# Nanobody against a Sphingomonas JAB domain protein: design notes

The target was a JAB domain-containing protein from Sphingomonas, and the sequence used here may be only one domain of it. JAB domains form a widespread family that includes zinc-dependent proteases.

The starting design was a nanobody, a single antibody domain that usually binds through three loops: CDR1, CDR2 and CDR3. The model could not place it on the target with any confidence, so nothing reliable can be said about its contacts. Structures and outcomes alike were computed, the outcomes by a model that scores predicted interfaces; none of this was measured in a lab.

Each step changed one or two residues of the best design so far, called the template here. Numbering is sequential along each chain, not an antibody scheme.

Target sequence: MPYAVPSHLASVADARALFGMIADARREIAVIAYLAADHRLIGLDYVVGTRDSVEVAPRLVVSGALRHGARQVVMAHNHPSGDPRPSPADLAHARRLAQALHPIEVRLADQLILAGPATISLRALGLL

Starting design: QVQLVESGGGLVQAGGSLRLSCAASGSIDEDSITGWYRQAPGKQRELVAAINRRGSTFYADSVKGRFTLSRDNAKNTVYLQMNSLKPEDTAVYYCNVRSVDQYWGQGTQVTVSS

Predicted starting complex, target first:
Amino acid sequence: MPYAVPSHLASVADARALFGMIADARREIAVIAYLAADHRLIGLDYVVGTRDSVEVAPRLVVSGALRHGARQVVMAHNHPSGDPRPSPADLAHARRLAQALHPIEVRLADQLILAGPATISLRALGLL
Amino acid sequence: QVQLVESGGGLVQAGGSLRLSCAASGSIDEDSITGWYRQAPGKQRELVAAINRRGSTFYADSVKGRFTLSRDNAKNTVYLQMNSLKPEDTAVYYCNVRSVDQYWGQGTQVTVSS
């Protein structure tokens, strides 16, 4: 049976279940989950990058958030290297994205990094 | 280059079923994600369902439990089985393959009458 996608994202385990489709990719892939205020999943976008980078323009996410009527966004990407540590570029991107979403009253609830079995939450690390 | 051909659309009464196919010609990499989008008149295109090469799937809430994705890697084809169709499912359905590049099919019309 194909991997089932949860209807709400309230925990890292729920987020891991949703984003499992990118965990073992050989390229960096980003998935953007659009959430209602109560964490209900109301939309999903994805971007495929290169072996060692993925670029998600903040305007793509802002546009998606408005289109779906989202109040929160969770973003995830994988590290094919197996190293779950956020790069400086990952951190800079998360900050830019949070800043772009703030004026439209959309919270960047978390950004996750998947590296094989490991999942790192930027919010849990205090980096968001 | 990848070309995508959708088929299986048509007119069906509410409660009926259709199976959409998206056949890809050309090489599709292992990290690609195949998605079905739909666009109803006057509405924005929305993601309906997606499947990766390993068979992991996503379904929009509006279709969950009624639509099922599957794939046949030997034929480079992804299928969307659409059951218990409602008039609200009426739209042009587009196949999309996203890898480093993005490819779109031309779309197939699905019309569900009451």
């Amino acid at each position: 049976m194909p991997y089932a996608v949860p209807s709400h994202l309230a925990s890292v385990a729920d987020a891991r279940a949703l984003f499992g489709m990118i965990a073992d990719a050989r390229r960096e892939i980003a998935v953007i989950a659009y959430l209602a205020a109560d964490h209900r999943l109301i939309g999903l976008d994805y971007v495929v990058g290169t072996r060692d980078s993925v670029e998600v323009a903040p305007r793509l996410v802002v546009s998606g958030a408005l289109r779906h009527g989202a109040r929160q966004v969770v973003m995830a990407h994988n590290h094919p290297s197996g190293d779950p540590r956020p790069s400086p570029a990952d951190l800079a991107h998360a900050r830019r994205l949070a800043q772009a979403l703030h004026p439209i009253e959309v919270r960047l609830a978390d950004q996750l990094i998947l590296a094989g079995p490991a999942t790192i939450s930027l919010r849990a690390l205090g980096l968001l | 280059q990848v070309q995508l051909v959708e088929s299986g659309g048509g007119l069906v009464q509410a409660g009926g079923s259709l199976r959409l196919s998206c056949a890809a010609s050309g090489s599709i990499d292992e990290d690609s994600i195949t998605g079905w989008y739909r666009q109803a008149p006057g509405k924005q295109r929305e993601l309906v369902a997606a499947i990766n090469r390993r068979g992991s799937t996503f379904y929009a809430d509006s279709v969950k439990g009624r639509f099922t994705l599957s794939r046949d890697n030997a034929k480079n084809t992804v299928y969307l089985q659409m059951n218990s169709l409602k008039p609200e499912d009426t739209a042009v359905y587009y196949c999309n393959v996203r890898s480093v590049d993005q490819y779109w099919g031309q779309g197939t019309q699905v019309t569900v009458s009451s």

## CDR1, CDR2 and CDR3

Step 1 made the double mutation T34P/S99G, with the first change in CDR1 and the second in CDR3. Given T34P/S99G, the model would expect binding that was diminished, so the template stayed as it was. Neither version had a trustworthy pose, so contacts cannot explain the result. Nor can the blame be divided between the stiff proline and the flexible glycine.

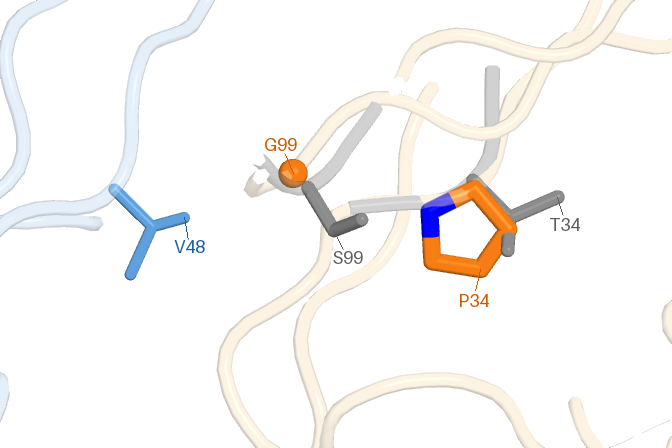
T34P/S99G, with the old side chains in gray, the new ones in orange and the target's V48 in blue. Here and below, any dashes link polar atoms that lie close in one sampled model; some don't hold up in repeat predictions, and the text doesn't count them.

Step 2 made the mutation N52F in CDR2. Judged against the template, the N52F variant's predicted hold on the target was far firmer, and it became the new template. N52 had no dependable placement, whereas F52 was modelled packing against the target's M21 and Y46. A likely reason is that a large aromatic side chain suits a greasy methionine and a tyrosine ring better than a small polar asparagine does.

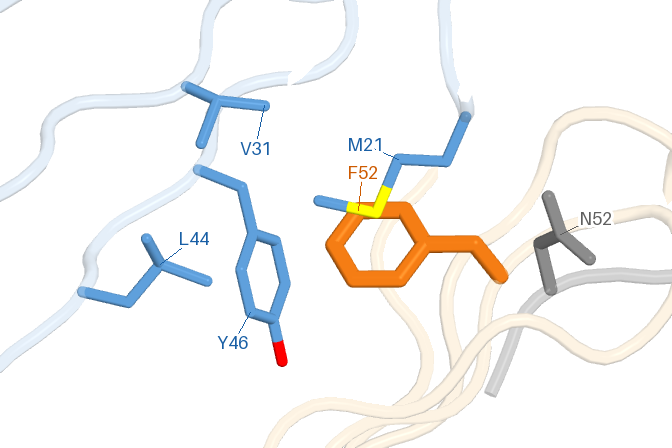
N52F, shown with the target's M21, V31, L44 and Y46.

Step 3 made the double mutation E30S/V100P, in CDR1 and CDR3. Regarding the target, the E30S/V100P variant was predicted to be a worse binder than the template, which was kept. E30 had formed a salt bridge with the target's R26, while S30 made no lasting contact. At position 100, valine and proline both packed on the target's R27. The binder's R53 also lost its packing on the target's D24. The missing charge pair may have mattered most, but the two mutations were never separated.

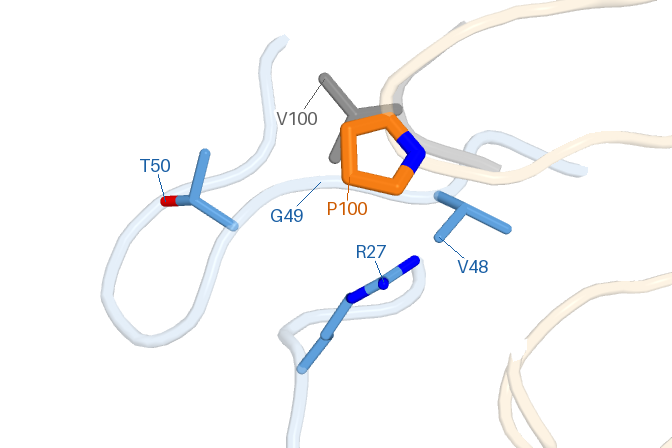
V100P, shown with the target's R27, V48, G49 and T50.

## The middle of CDR2

Step 4 made the mutation R54V. Given R54V, the model would expect binding that was greatly diminished, and the template did not change. R54 had packed on the target's D24 and formed a salt bridge with it. V54 only grazed the target's M21, and the neighboring R53 lost both its packing on D24 and its side chain's H-bond to D24's backbone. In this template, valine probably gave up a charge pair and gained little in return.

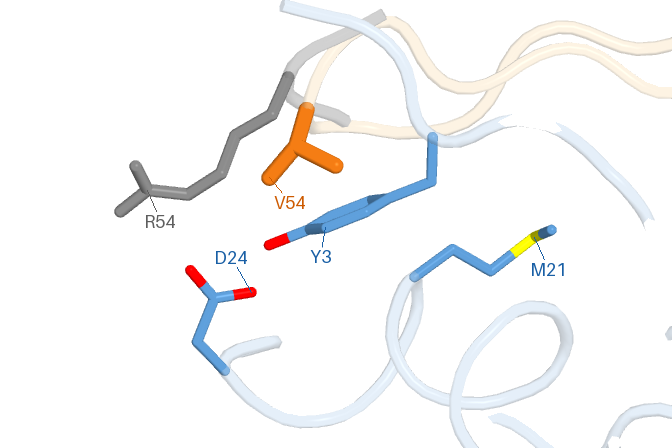
R54V, shown with the target's Y3, M21 and D24.

Step 5 made the mutation G55L, one residue along. Judged against the template, the G55L variant's predicted hold was looser, so G55 was retained. G55 had made only slight contact with the target's P2. L55 packed on the target's M1 and paired backbone to backbone with Y3, and the binder's T57 gained H-bonds to Y3 and V5. Against that, three contacts were lost: D31's packing on R27, R54's packing on D24, and R53's H-bond to D24's backbone. The bulkier leucine may have disturbed its charged neighbors by more than the new contacts repaid.

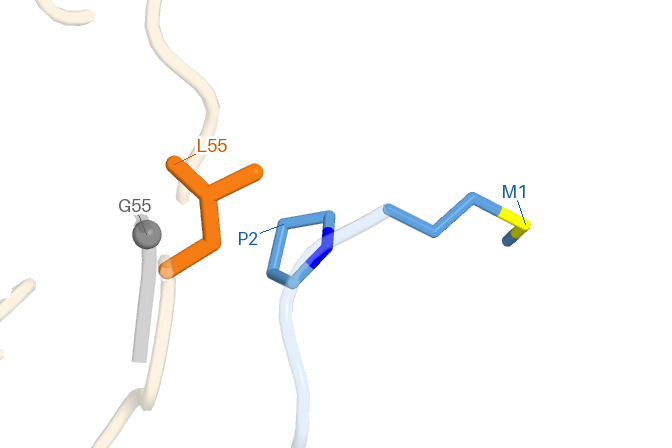
G55L, shown with the target's M1 and P2.

## The end of CDR1 and the loops beside it

Step 6 made the mutation I33Y in CDR1. Regarding the target, the I33Y variant was predicted to be a worse binder than the template, and I33 stayed. I33 had packed on the target's Y46 and V48, while Y33 kept only Y46 and the whole pose shifted. The binder's D31 gained a salt bridge with R27, packing on I29 and a backbone H-bond to Y46, but gave up its contacts with A25 and R26. Tyrosine was perhaps too large for the space isoleucine had filled.

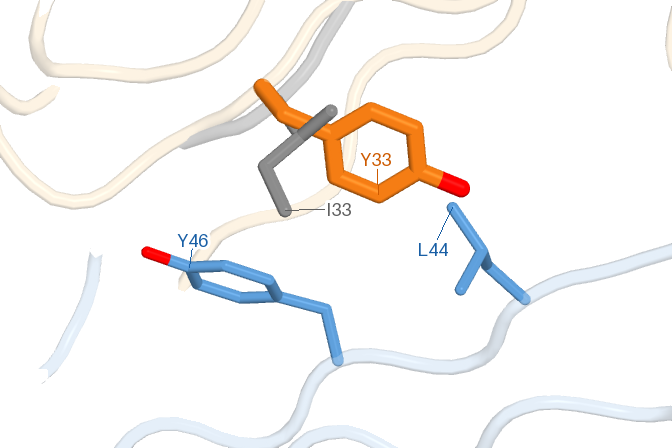
I33Y, shown with the target's L44 and Y46.

Step 7 made the mutation R53K in CDR2. Given R53K, the model would expect binding that was about unaltered, and the template kept its arginine. R53 had packed on the target's D24 and A25, formed a salt bridge with D24 and H-bonded to that residue's backbone. K53 made none of these contacts and sat near the target's R26, which carries the same charge. The binder's F52 gained packing on I22. The contacts alone would have suggested a loss, so they do not fully account for the tie.

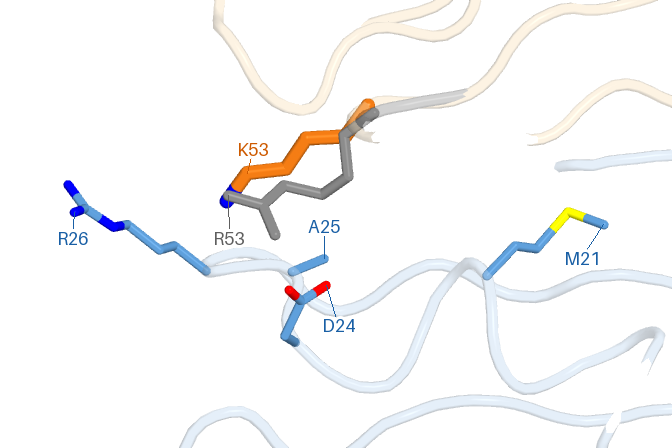
R53K, shown with the target's M21, D24, A25 and R26.

Step 8 made the mutation G35A, at the end of CDR1. Judged against the template, the G35A variant's predicted hold was looser, and G35 was kept. Both residues touched the target's Y46 only lightly, so the visible changes lay elsewhere: L47 lost its packing on Y46, R53 on D24 and S56 on M21. Even one added methyl group may have been enough to unsettle these neighbors, though the contacts do not prove it.

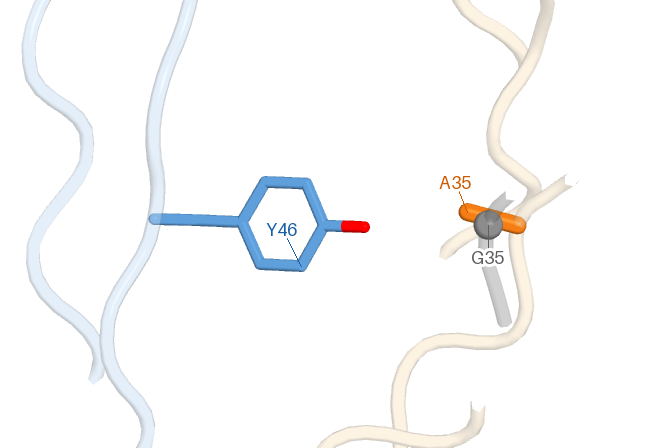
G35A, shown with the target's Y46.

Step 9 made the mutation S99M in CDR3. Regarding the target, the S99M variant was predicted to be about as good a binder as the template, which was left unchanged. Serine and methionine alike made only faint contact with the target's V48. The binder's R53 lost its packing on D24 and its H-bond to D24's backbone, again without a clear cost. A side chain with so little contact probably had little influence.

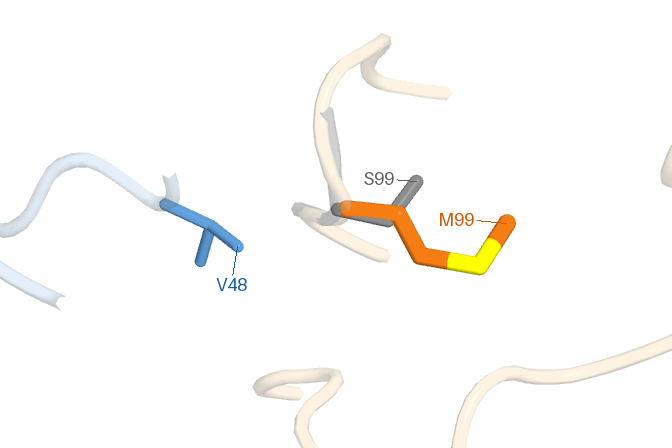
S99M, shown with the target's V48.

## The start of CDR1 and the body of CDR2

Step 10 made the mutation D29I in CDR1. Given D29I, the model would expect binding that was greatly diminished, and D29 stayed. The aspartate had packed on the target's R27 and formed a salt bridge with it. With isoleucine, the model no longer had a pose it trusted. Isoleucine has no charge to pair with an arginine, which probably explains much of the drop.

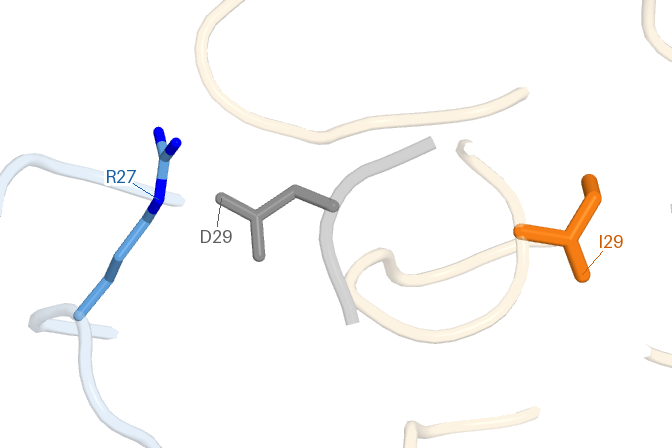
D29I, laid onto the earlier design's pose and shown with the target's R27.

Step 11 made the mutation A50D in CDR2. Judged against the template, the A50D variant's predicted hold was far looser, so the alanine remained. A50 had packed on the target's Y46, and no reliable pose survived the change. A charged aspartate was likely a poor replacement for a small nonpolar residue resting against a tyrosine.

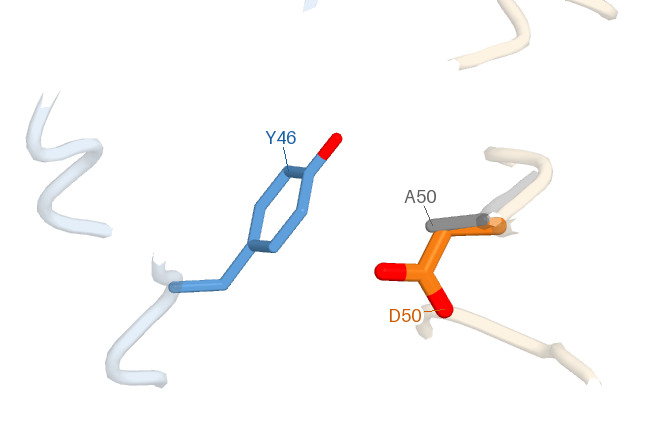
A50D, shown with the target's Y46.

Step 12 made the mutation F58L, also in CDR2. Regarding the target, the F58L variant was predicted to be a far worse binder than the template, which kept F58. The phenylalanine had packed on the target's L41, G43 and L44, and with leucine the confident pose was gone. Leucine is still greasy, so the loss probably came from its smaller size and missing ring.

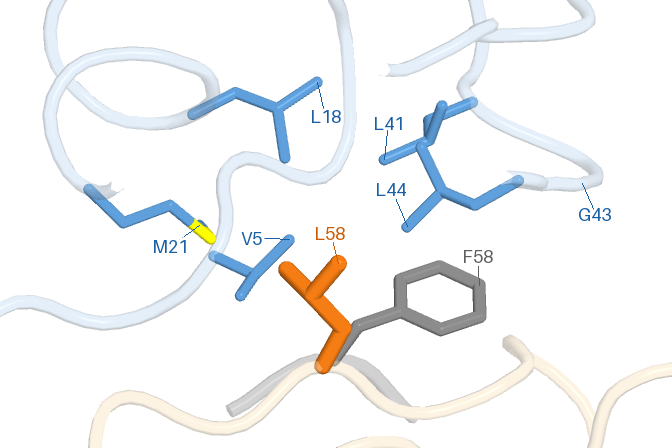
F58L, shown with the target's V5, L18, M21, L41, G43 and L44.

Step 13 made the mutation F52L, at the position changed in step 2. Given F52L, the model would expect binding that was greatly diminished, and F52 was retained. L52 still packed on the target's M21 and picked up L44, but lost Y46. The binder's R53 and R54 moved onto M21, while D31 lost its packing on R26 and R27, and I33 its packing on V48. As at position 58, a smaller side chain without a ring seems to have been a poor substitute.

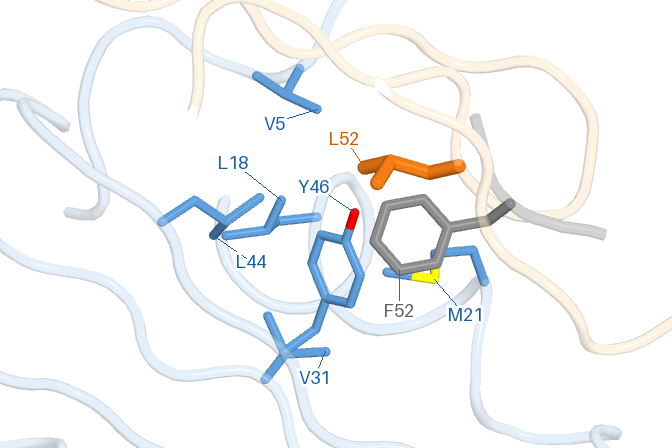
F52L, shown with the target's V5, L18, M21, V31, L44 and Y46.

## The far end of CDR2, and CDR1 again

Step 14 made the double mutation S56G/T57I in CDR2. Judged against the template, the S56G/T57I variant's predicted hold was firmer, and it became the new template. S56 had packed on the target's M21, while G56 touched Y3, V5 and M21 only lightly. T57 had brushed Y3, A4 and V5, whereas I57 packed on P2 and paired backbone to backbone with Y3 and V5. F52 also gained packing on I22 and V31, and G55 a backbone pairing with Y3. Some contacts of D31, I33 and L47 were lost. The greasier isoleucine plausibly suited the proline, but this step could not say which mutation helped.

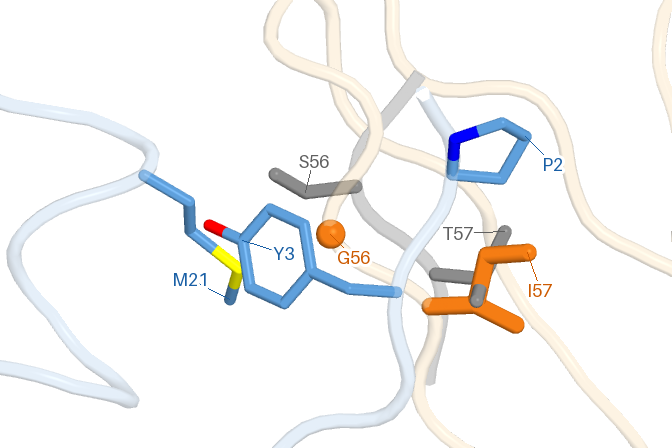
S56G/T57I, shown with the target's P2, Y3 and M21.

Step 15 made the mutation G56S, which restored the serine while leaving I57 in place. Regarding the target, the G56S variant was predicted to be a worse binder than the template, so G56 stayed. S56 packed on the target's M21 again and I33 regained V48, but F52 lost V31 and F58 lost V5. Glycine, having no side chain, may leave these two phenylalanines more room. This step showed glycine to be the better partner for I57, but did not test isoleucine on its own.

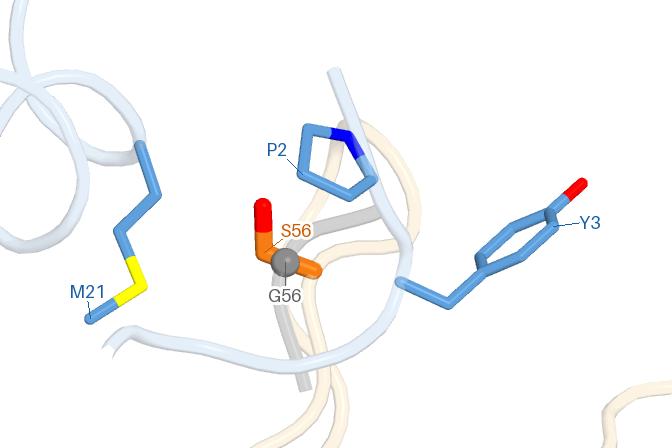
G56S, shown with the target's P2, Y3 and M21.

Step 16 made the mutation D31N in CDR1. Given D31N, the model would expect binding that was greatly diminished, and the aspartate was kept. D31 had packed on the target's A25 and R26, and its side chain had H-bonded to the backbones of R26 and R27. N31 packed on I29 instead and made a backbone H-bond to Y46, in a shifted pose. E30 lost its salt bridge with R26, D29 its packing on R27, and Y37 its H-bond to Y46. Asparagine is close to aspartate in size, so the missing negative charge, so near two arginines, is the likeliest cause.

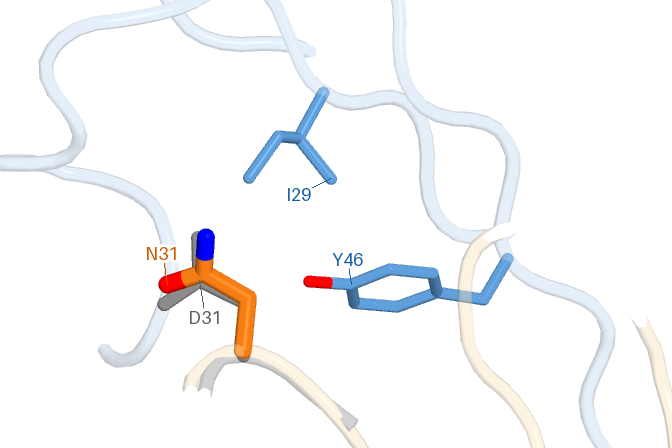
D31N, with the old binder laid onto the new pose and the target's I29 and Y46 shown.

Step 17 made the mutation R54V, the same change as in step 4 but now beside G56 and I57. Judged against the template, the R54V variant's predicted hold was firmer, and it was carried forward. R54's packing and salt bridge with the target's D24 were lost again. This time, however, V54 packed properly on M21, and no contacts were lost elsewhere. The altered loop probably let a nonpolar side chain make better use of the methionine.

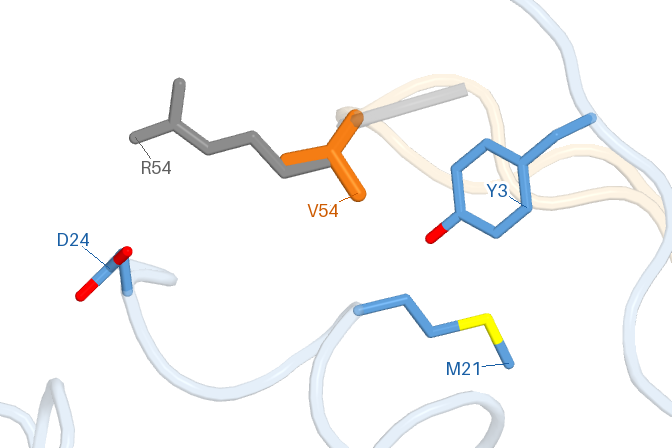
R54V, shown with the target's Y3, M21 and D24.

## The best design

The variant from step 17 was the best overall. It carried N52F, R54V, S56G and T57I, and was predicted to bind far better than the starting design, with a confident pose.

Final design: QVQLVESGGGLVQAGGSLRLSCAASGSIDEDSITGWYRQAPGKQRELVAAIFRVGGIFYADSVKGRFTLSRDNAKNTVYLQMNSLKPEDTAVYYCNVRSVDQYWGQGTQVTVSS

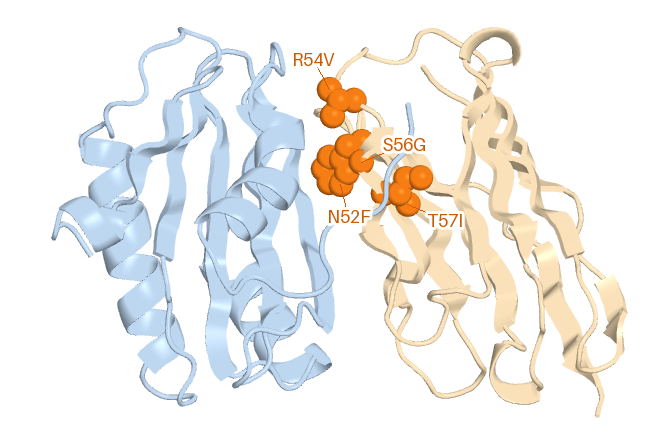
The whole complex, with the target in pale blue, the binder in pale orange and the side chains that differ from the start as orange spheres.

## What this target wants from a binder

The predictions favor acids in CDR1, facing the target's R26 and R27. D29 and D31 should keep their negative charge, since losing either one was costly. E30 probably belongs with them, although it was tested only alongside V100P.

In CDR2, they favor large aromatic residues at 52 and 58, over the greasy surface around M21, L44 and Y46. Leucine was a poor stand-in at both. Position 50 should stay small and uncharged, and isoleucine suited position 33 better than tyrosine did.

The rest of CDR2 worked as a unit. Glycine was favored at 56 beside I57, though isoleucine's own share was never isolated. Valine at 54 was favored only in that setting; with S56 and T57, arginine did better. Leucine at 55 and alanine at 35 are best avoided. Positions 53 and 99 tolerated the single changes tried there, so they look like poor places to seek large gains.

Three other binder residues made contacts in the final model but were never varied: R98 against Y46 and V48, Y37 with Y46, and D61 with R40. Their importance remains open.